How can a binder grip a surface where acidic side chains lie beside aromatic rings and leucines? It has to cover the nonpolar groups without depriving the charges of water or a polar partner. That is the problem for a nanobody directed at this patch of helices and loops on ribosome hibernation promoting factor. All structures and outcomes here are computed, not measured, and real binding may differ.

Target: MNLTISGHHLDLTAPIRAYTKEKMKRLERHFDHLIDAQVILSVEKERQKAEATIRCSGATLHAEAIHSDLYAAIDLLADKLDQQTRKHKDKRRDHHASEVVHHQASL

Starting nanobody: EVQLVESGGGLVQPGGSLRLSCAASGFTLSVTSSAWFRQAPGKEREGVSGINLKRGSTYYADSVKGRFTISSDNAKNTVYLQMNSLRPEDTAVYYCARGQASILRLMKSEFADYWGKGTLVTVSS

Structure prediction before any mutation:
């Protein structure tokens, strides 16, 4: 997965990059065809926002989370994305299985 | 470049007091918390106290509660650690850290974004 992390009104330090990268890598365990991810981390006053757009086979997933702690916002973001990737993986698997059976039956 | 410079360390007798200072300079976007760590010889670096730079809320490790007080002067971009009733087991190099994490998360050194070079505190008769 090609991962891009950008920051608005914050320093993208090694701890922040490492934490975000680790959380996003765990997503790959649930989804074999993640192509790239764009993560945007931002700060507005006391609100820390983490948002991501993920491209995968035939879909684009998006989530965001806000917390007073940036690392907690990243945690919440990862949880939302994990739920979406599991839901998308199950749907794609069902469509692929049905498509294969349907094609075989038609041929 | 972001720099954190500690000062105020030294030799003090048991029961004595020291005040550590941590002056910050350079570019510091979005820093949320400051913390003091210490590392005694042969031991791992441990978080001692933290402060939220905007709200002023504080945290203390159990080993220093009631003896140490953390404070900030935002106009001077400086954080202080007042250390009272010092004990020999407080002997360590004290490090200032700052981070974009909350206080409790910053108590783990892996979440510190910026570090000072340390100041030695020796508590001995």
């Amino acid at each position: 997965m090609n991962l891009t992390i950008s920051g608005h009104h914050l320093d993208l330090t090694a701890p922040i990059r490492a934490y975000t990268k680790e959380k996003m890598k765990r997503l790959e365990r649930h989804f074999d065809h993640l192509i790239d991810a764009q993560v945007i981390l931002s700060v507005e006053k006391e609100r820390q926002k983490a948002e991501a757009t993920i491209r995968c086979s035939g879909a684009t997933l998006h989530a965001e989370a806000i917390h007073s702690d940036l690392y907690a916002a990243i945690d919440l973001l990862a949880d939302k994305l994990d739920q979406q990737t599991r839901k998308h993986k199950d749907k794609r698997r069902d469509h692929h299985a049905s498509e294969v059976v349907h094609h075989q039956a038609s041929l | 470049e972001v720099q954190l410079v500690e000062s105020g360390g030294g030799l003090v007798q048991p029961g004595g007091s020291l005040r550590l200072s941590c002056a910050a300079s350079g570019f510091t976007l979005s820093v949320t918390s400051s913390a003091w760590f210490r590392q005694a010889p042969g031991k791992e670096r441990e978080g001692v106290s933290g402060i939220n730079l905007k709200r002023g809320s504080t945290y203390y490790a159990d080993s220093v509660k009631g003896r140490f007080t953390i404070s900030s002067d935002n106009a001077k971009n400086t954080v202080y650690l007042q250390m009272n009733s010092l004990r020999p087991e407080d002997t360590a190099v004290y490090y200032c850290a700052r981070g974009q994490a909350s206080i409790l998360r910053l108590m783990k050194s892996e979440f510190a974004d910026y570090w000072g070079k340390g100041t030695l505190v020796t508590v001995s008769s």

Numbering is sequential along each chain, not by an antibody scheme. Each mutant is made from and compared with the template, the best design so far.

Does the R105N mutant bind more tightly than the template in the prediction?

Result: No, far less tightly. Arg105, in the binder's CDR3, forms salt bridges with target Asp69 and Asp75, hydrogen-bonds to Tyr19 and lies against Tyr71. Asparagine is short and neutral, so it probably cannot stand in, and the mutant is not reliably placed on the target.

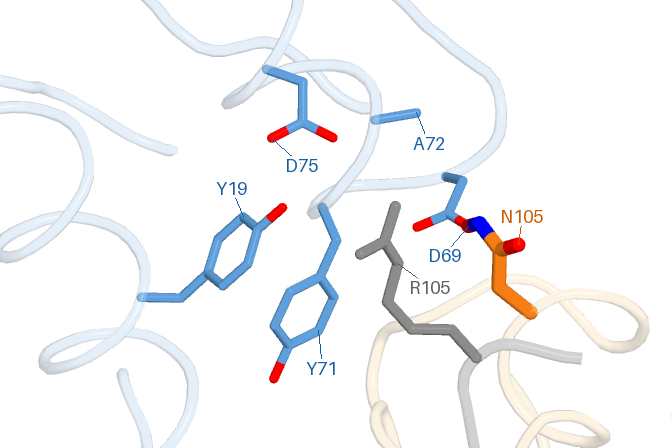
R105N beside target Tyr19, Asp69, Tyr71 and Asp75, with the old side chain gray, the new one orange and target residues blue. Throughout, dashed lines are the polar contacts of just the one model drawn; a bond that most other predictions lack is treated as absent in the text.

Does predicted binding get worse or better with A112Q?

Result: Much worse, most likely. Ala112 in CDR3 only grazes target Pro15, yet with glutamine no dependable complex emerges. Space may be tight, but that faint contact does not explain the loss.

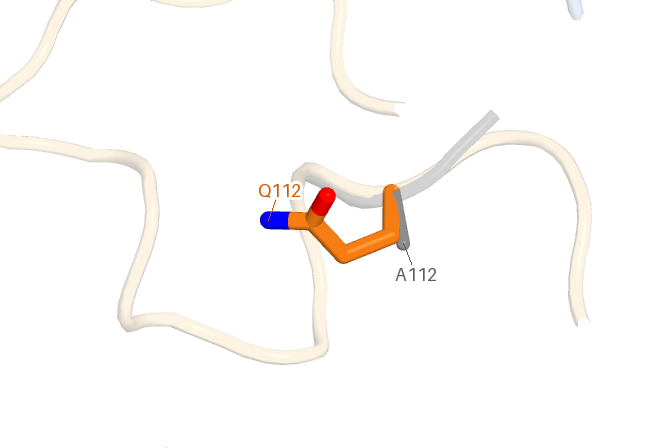
A112Q, with the mutant laid onto the template's pose.

True or false: F111G is expected to cost the binder some of its binding.

Result: True, a great deal is predicted to be lost. Phe111 in CDR3 rests against target Tyr19 and Tyr71. Glycine removes the ring and frees the backbone, either of which could explain why the binder's position becomes uncertain.

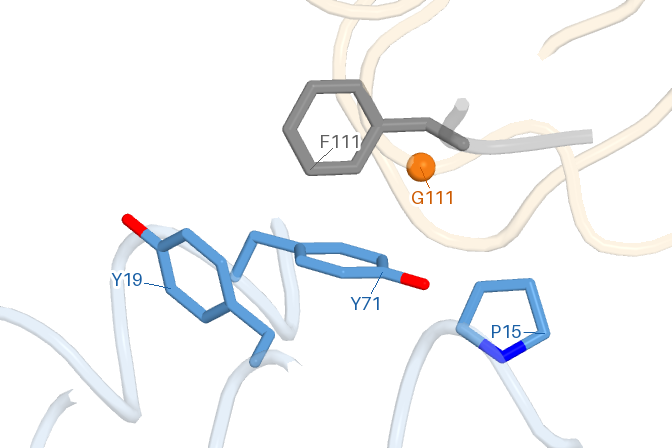
F111G near target Pro15, Tyr19 and Tyr71.

Would R55N, R105Y and A112M together hurt the modelled grip?

Result: Yes, they would weaken it greatly. Arg55 in CDR2 has no lasting partner, and Ala112 merely brushes target Pro15. Tyrosine at 105 cannot reproduce arginine's salt bridges, a plausible reason why no clear binding mode remains, though the replacements cannot be judged separately.

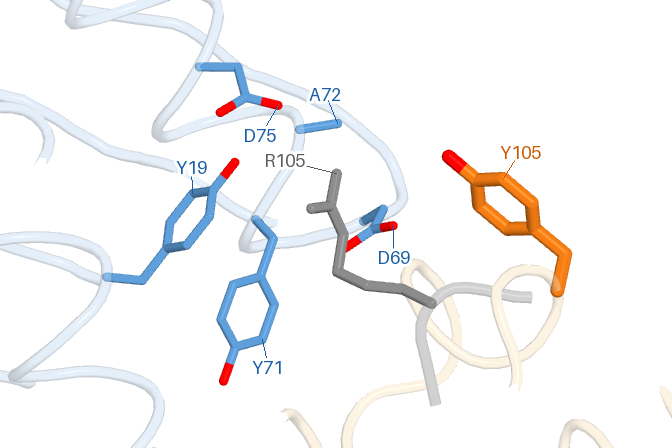
R105Y laid onto the template's pose, near target Asp69, Tyr71 and Asp75.

Is the mutant carrying R105F and F111Y predicted to bind more strongly?

Result: No, it appears to bind far more weakly. Phenylalanine removes the charge facing target Asp69 and Asp75, while tyrosine adds a hydroxyl to the ring that meets target Tyr19 and Tyr71. There is no trustworthy structure to inspect, and the effect of F111Y alone is unknown.

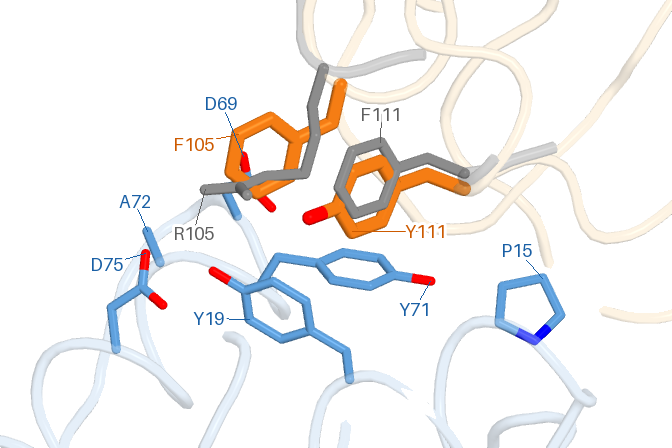
R105F and F111Y laid onto the template's pose, near target Tyr19, Asp69, Tyr71 and Asp75.

Do R105K, F111W and D113S give tighter computed binding than the template has?

Result: No, much looser. Lysine shortens the cation facing target Asp69 and Asp75, tryptophan enlarges the ring beside target Tyr19 and Tyr71, and serine replaces a CDR3 carboxylate bonded to target Thr13. The complex becomes ill defined, and any of these could be responsible.

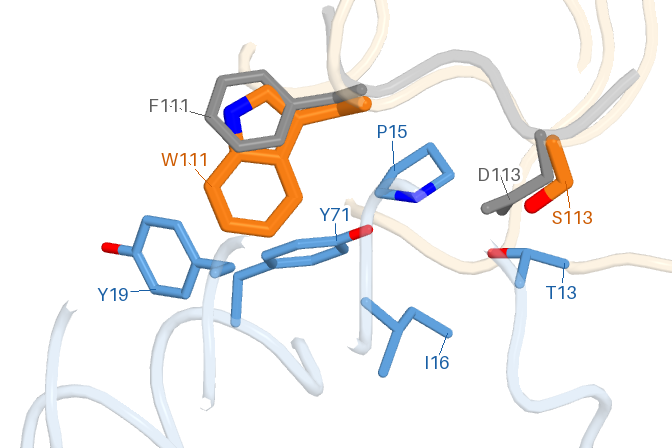
D113S and F111W laid onto the template's pose, near target Thr13, Tyr19 and Tyr71.

With T32I and Y114F, is binding expected to get worse or better?

Result: Better, most likely. Thr32 in CDR1 only skims target Gln48, whereas isoleucine sits against target Asp69. In CDR3, Phe114 gives up tyrosine's hydrogen bond to target Asp11 but lies against both Asp11 and Thr13. Binder Gln100 also gains contact with target Leu70, including a hydrogen bond between their backbones, so closer seating may outweigh the lost hydroxyl. Both replacements enter the template.

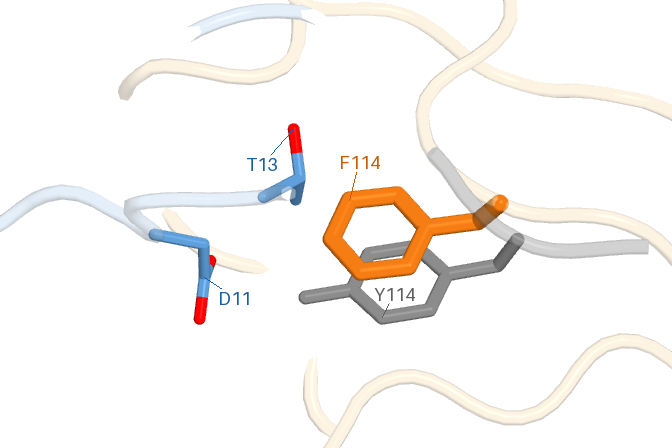
Y114F beside target Asp11 and Thr13.

True or false: L29E, I103L and R105K would together reduce predicted binding.

Result: True, binding is lost in the model. Position 29 in CDR1 makes only glancing contacts before and after, and 103 in CDR3 makes no persistent ones. Lys105 keeps the salt bridge to target Asp75 but loses arginine's contacts with Asp69, Tyr19 and Tyr71. This suggests that the broad, flat guanidinium group offers more than charge, although R105K is not tested alone.

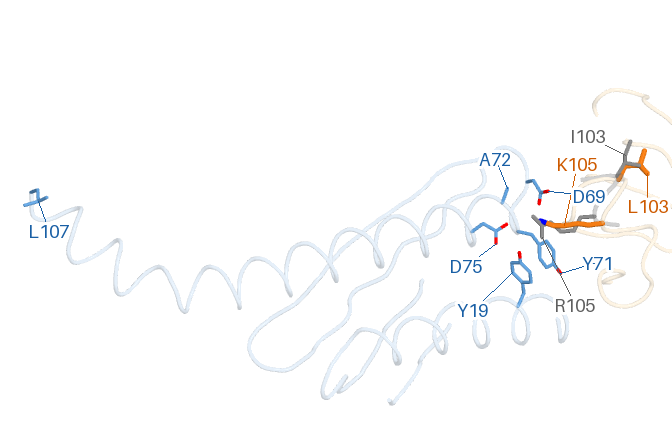
R105K and I103L, with target Tyr19, Asp69, Tyr71 and Asp75.

Would Q100Y hurt the binder's predicted grip?

Result: No, it would improve it. In CDR3, tyrosine preserves glutamine's hydrogen bonds to the backbones of target Asp11 and Leu70 and its contacts with Ile16 and Leu70. It also reaches target Leu10, which binder Ser30 releases. A ring with a polar tip plausibly suits this spot, covering aliphatic side chains while still bonding to the backbone. Tyr100 is carried forward.

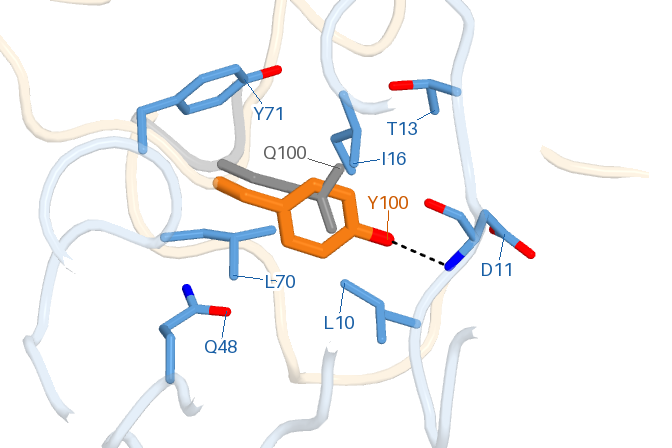
Q100Y among target Leu10, Asp11, Ile16 and Leu70.

Is the S109A mutant predicted to bind more strongly?

Result: Yes, it appears to. Neither serine nor alanine at this CDR3 position maintains contact with the target, so the contacts do not explain the gain. Ala109 joins the template.

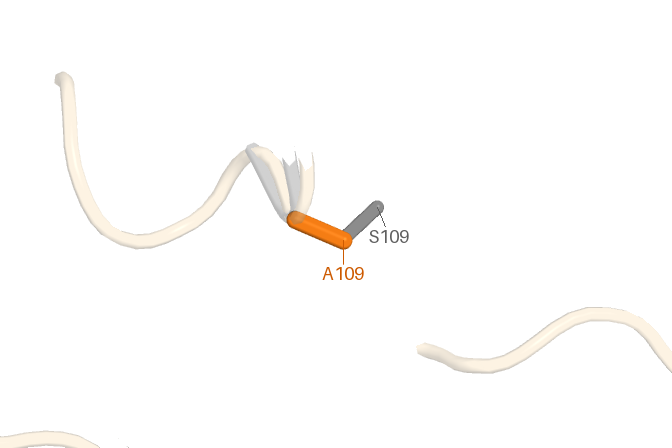
S109A, with no target residue close enough to be drawn.

Does the mutant with T28K, L29S and K54Y bind more tightly in the model?

Result: Yes, more tightly. In this template, Thr28 and Leu29 of CDR1 have no regular partners. Lys28 now lies against target Asp11 and hydrogen-bonds to it through its own backbone, while Ser29 bonds to the backbone of target His9. In CDR2, Tyr54 keeps lysine's contact with target Glu46 and extends over Lys45.

Elsewhere, binder Arg55 meets target Glu46, binder Arg105 settles against target Asp69, and the backbone of binder Tyr100 bonds to target Gln48, though its contact with Ile16 lapses. The wider footprint probably helps, but no single replacement can take the credit. All three are kept.

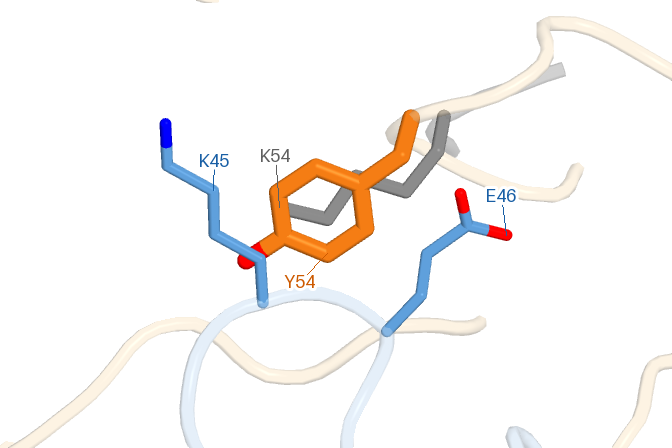
K54Y beside target Lys45 and Glu46.

Does computed binding get worse or better with F111V?

Result: Worse, most likely. Valine still touches target Tyr71 but, unlike phenylalanine, misses Tyr19. New contact between binder Asp113 and target Tyr71 does not make up the difference. Taken with the glycine mutant, this suggests that position 111 needs enough nonpolar surface to span the target's tyrosines.

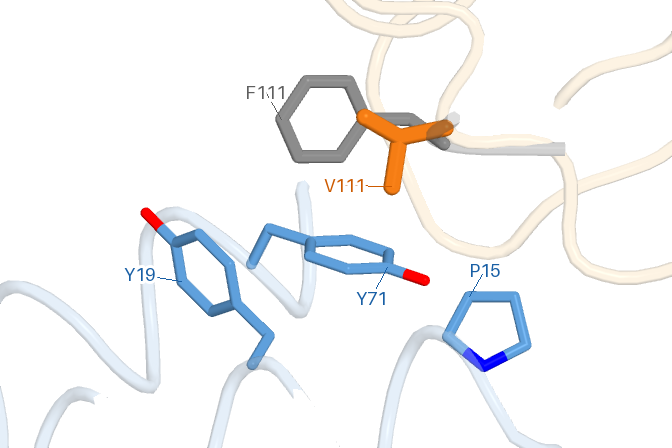
F111V near target Pro15, Tyr19 and Tyr71.

True or false: D113S is predicted to sacrifice binding.

Result: True, and the expected loss is large. In this template, Asp113 hydrogen-bonds to target Thr13 and Tyr71. Serine holds on to Thr13 but loses Tyr71, while binder Tyr100 regains target Ile16. The branched carboxylate can probably bridge hydroxyls that the shorter serine cannot reach at once.

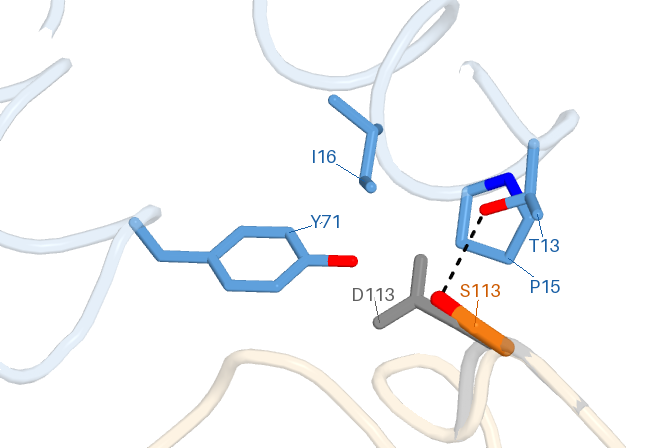
D113S near target Thr13, Ile16 and Tyr71.

Would Y100R with A112Y hurt the expected grip on the target?

Result: Yes, it would weaken sharply. Arginine brings a charge to where Tyr100 covers target Leu10 and Leu70, and tyrosine adds bulk where Ala112 grazes target Pro15. Either might be why the binder finds no convincing orientation. Every mutant that enlarges residue 112 has fared poorly, though only glutamine was tried alone.

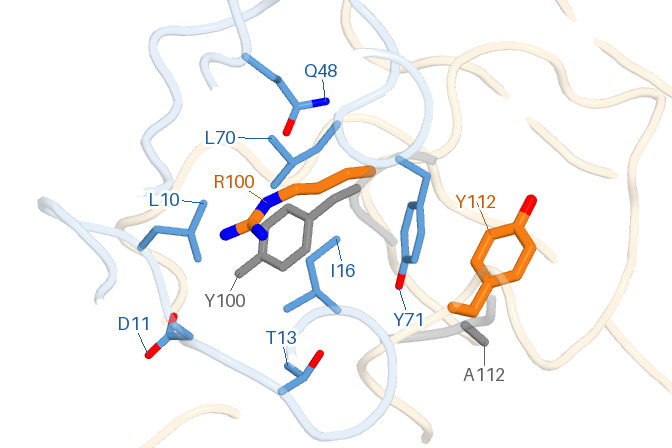
Y100R and A112Y laid onto the template's pose, with target Leu10, Asp11, Ile16 and Leu70.

Are N52M and R105V together predicted to strengthen binding?

Result: No, it appears far weaker. Methionine loses the faint contact that Asn52 in CDR2 has with target Glu46. Valine loses arginine's salt bridges to target Asp69 and Asp75 and its contact with Tyr71. Binder Tyr54 also leaves target Lys45, and binder Tyr100 loses its bond to target Gln48. Given R105N, the missing arginine is the likelier cause.

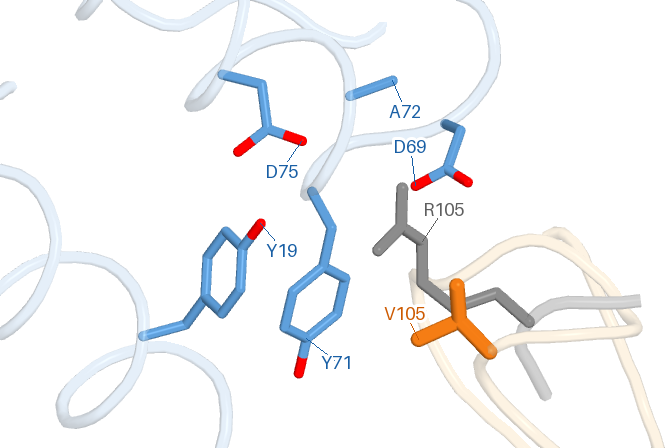
R105V with target Asp69, Tyr71 and Asp75.

Is the mutant with K28S, R55Y and Y100H modelled as binding more tightly than the template?

Result: No, less tightly. Ser28 still hydrogen-bonds to target Asp11 but lacks lysine's close packing. Tyr55 touches target Glu46 without the salt bridge that Arg55 makes in this template. His100 retains target Leu10 and Leu70 and engages Gln48 further, but loses the bond to the Asp11 backbone. Binder Ser29 and Asp113 gain packing against target His9 and Ile16, respectively. The losses at Asp11 and Glu46 may outweigh these additions.

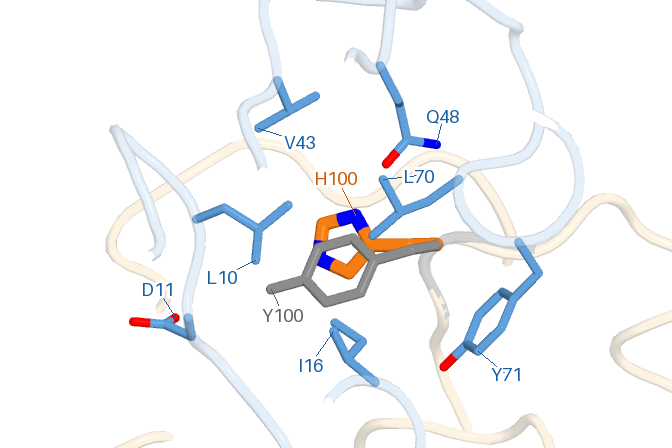
Y100H among target Leu10, Asp11, Gln48 and Leu70.

Should K28Y with S29M make predicted binding worse or better?

Result: Worse, most likely. Tyr28 lies against target His9 and Leu10 but abandons Asp11, and Met29 lacks the hydroxyl for serine's bond to the His9 backbone. Binder Tyr100 recovers target Ile16 while losing its bond to Gln48. Nonpolar bulk seems a poor exchange for hydrogen bonds along this target loop.

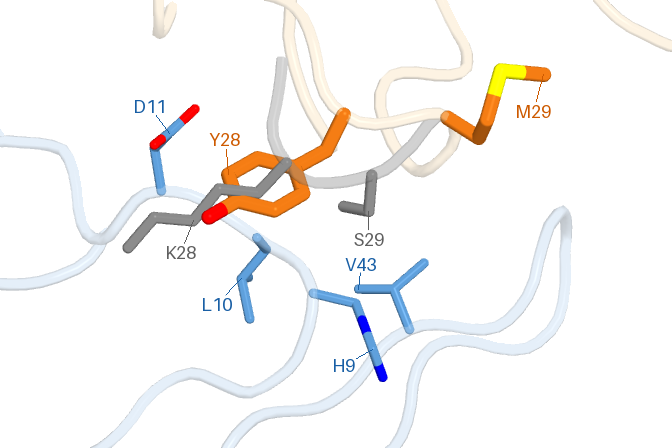
K28Y and S29M near target His9, Leu10 and Asp11.

The best design carries T28K, L29S, T32I, K54Y, Q100Y, S109A and Y114F. It is predicted to bind far better than the starting nanobody, and its interface is modelled with confidence.

Final nanobody: EVQLVESGGGLVQPGGSLRLSCAASGFKSSVISSAWFRQAPGKEREGVSGINLYRGSTYYADSVKGRFTISSDNAKNTVYLQMNSLRPEDTAVYYCARGYASILRLMKAEFADFWGKGTLVTVSS

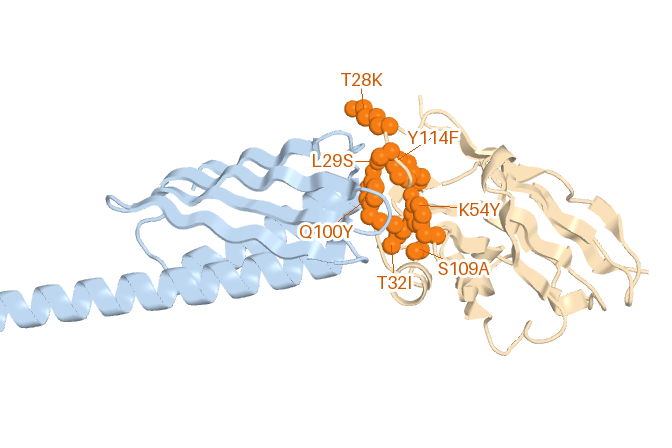
The final complex, with the target pale blue, the binder pale orange and side chains that differ from the start as orange spheres.

The predictions favor an interface built on CDR3 around target Tyr71. They call for arginine at binder position 105 to pair with target Asp69 and Asp75, phenylalanine at 111 to span target Tyr19 and Tyr71, and aspartate at 113 to link target Thr13 and Tyr71. Tyrosine at 100 suits target Leu10 and Leu70 and the Asp11 backbone. Binder Ala101 and Ser102 also contact the site but were never varied, and alanine is favored at 109 for unclear reasons.

Around this core, where the evidence comes only from combined replacements, the predictions favor binder Lys28, Ser29 and Phe114 along the target loop from His9 to Thr13, and binder Ile32, Tyr54 and Arg55 against target Glu46. They argue against giving up Arg105, even for lysine, shrinking 111 or 113, enlarging 112, or trading the hydrogen bonds of CDR1 for bulk.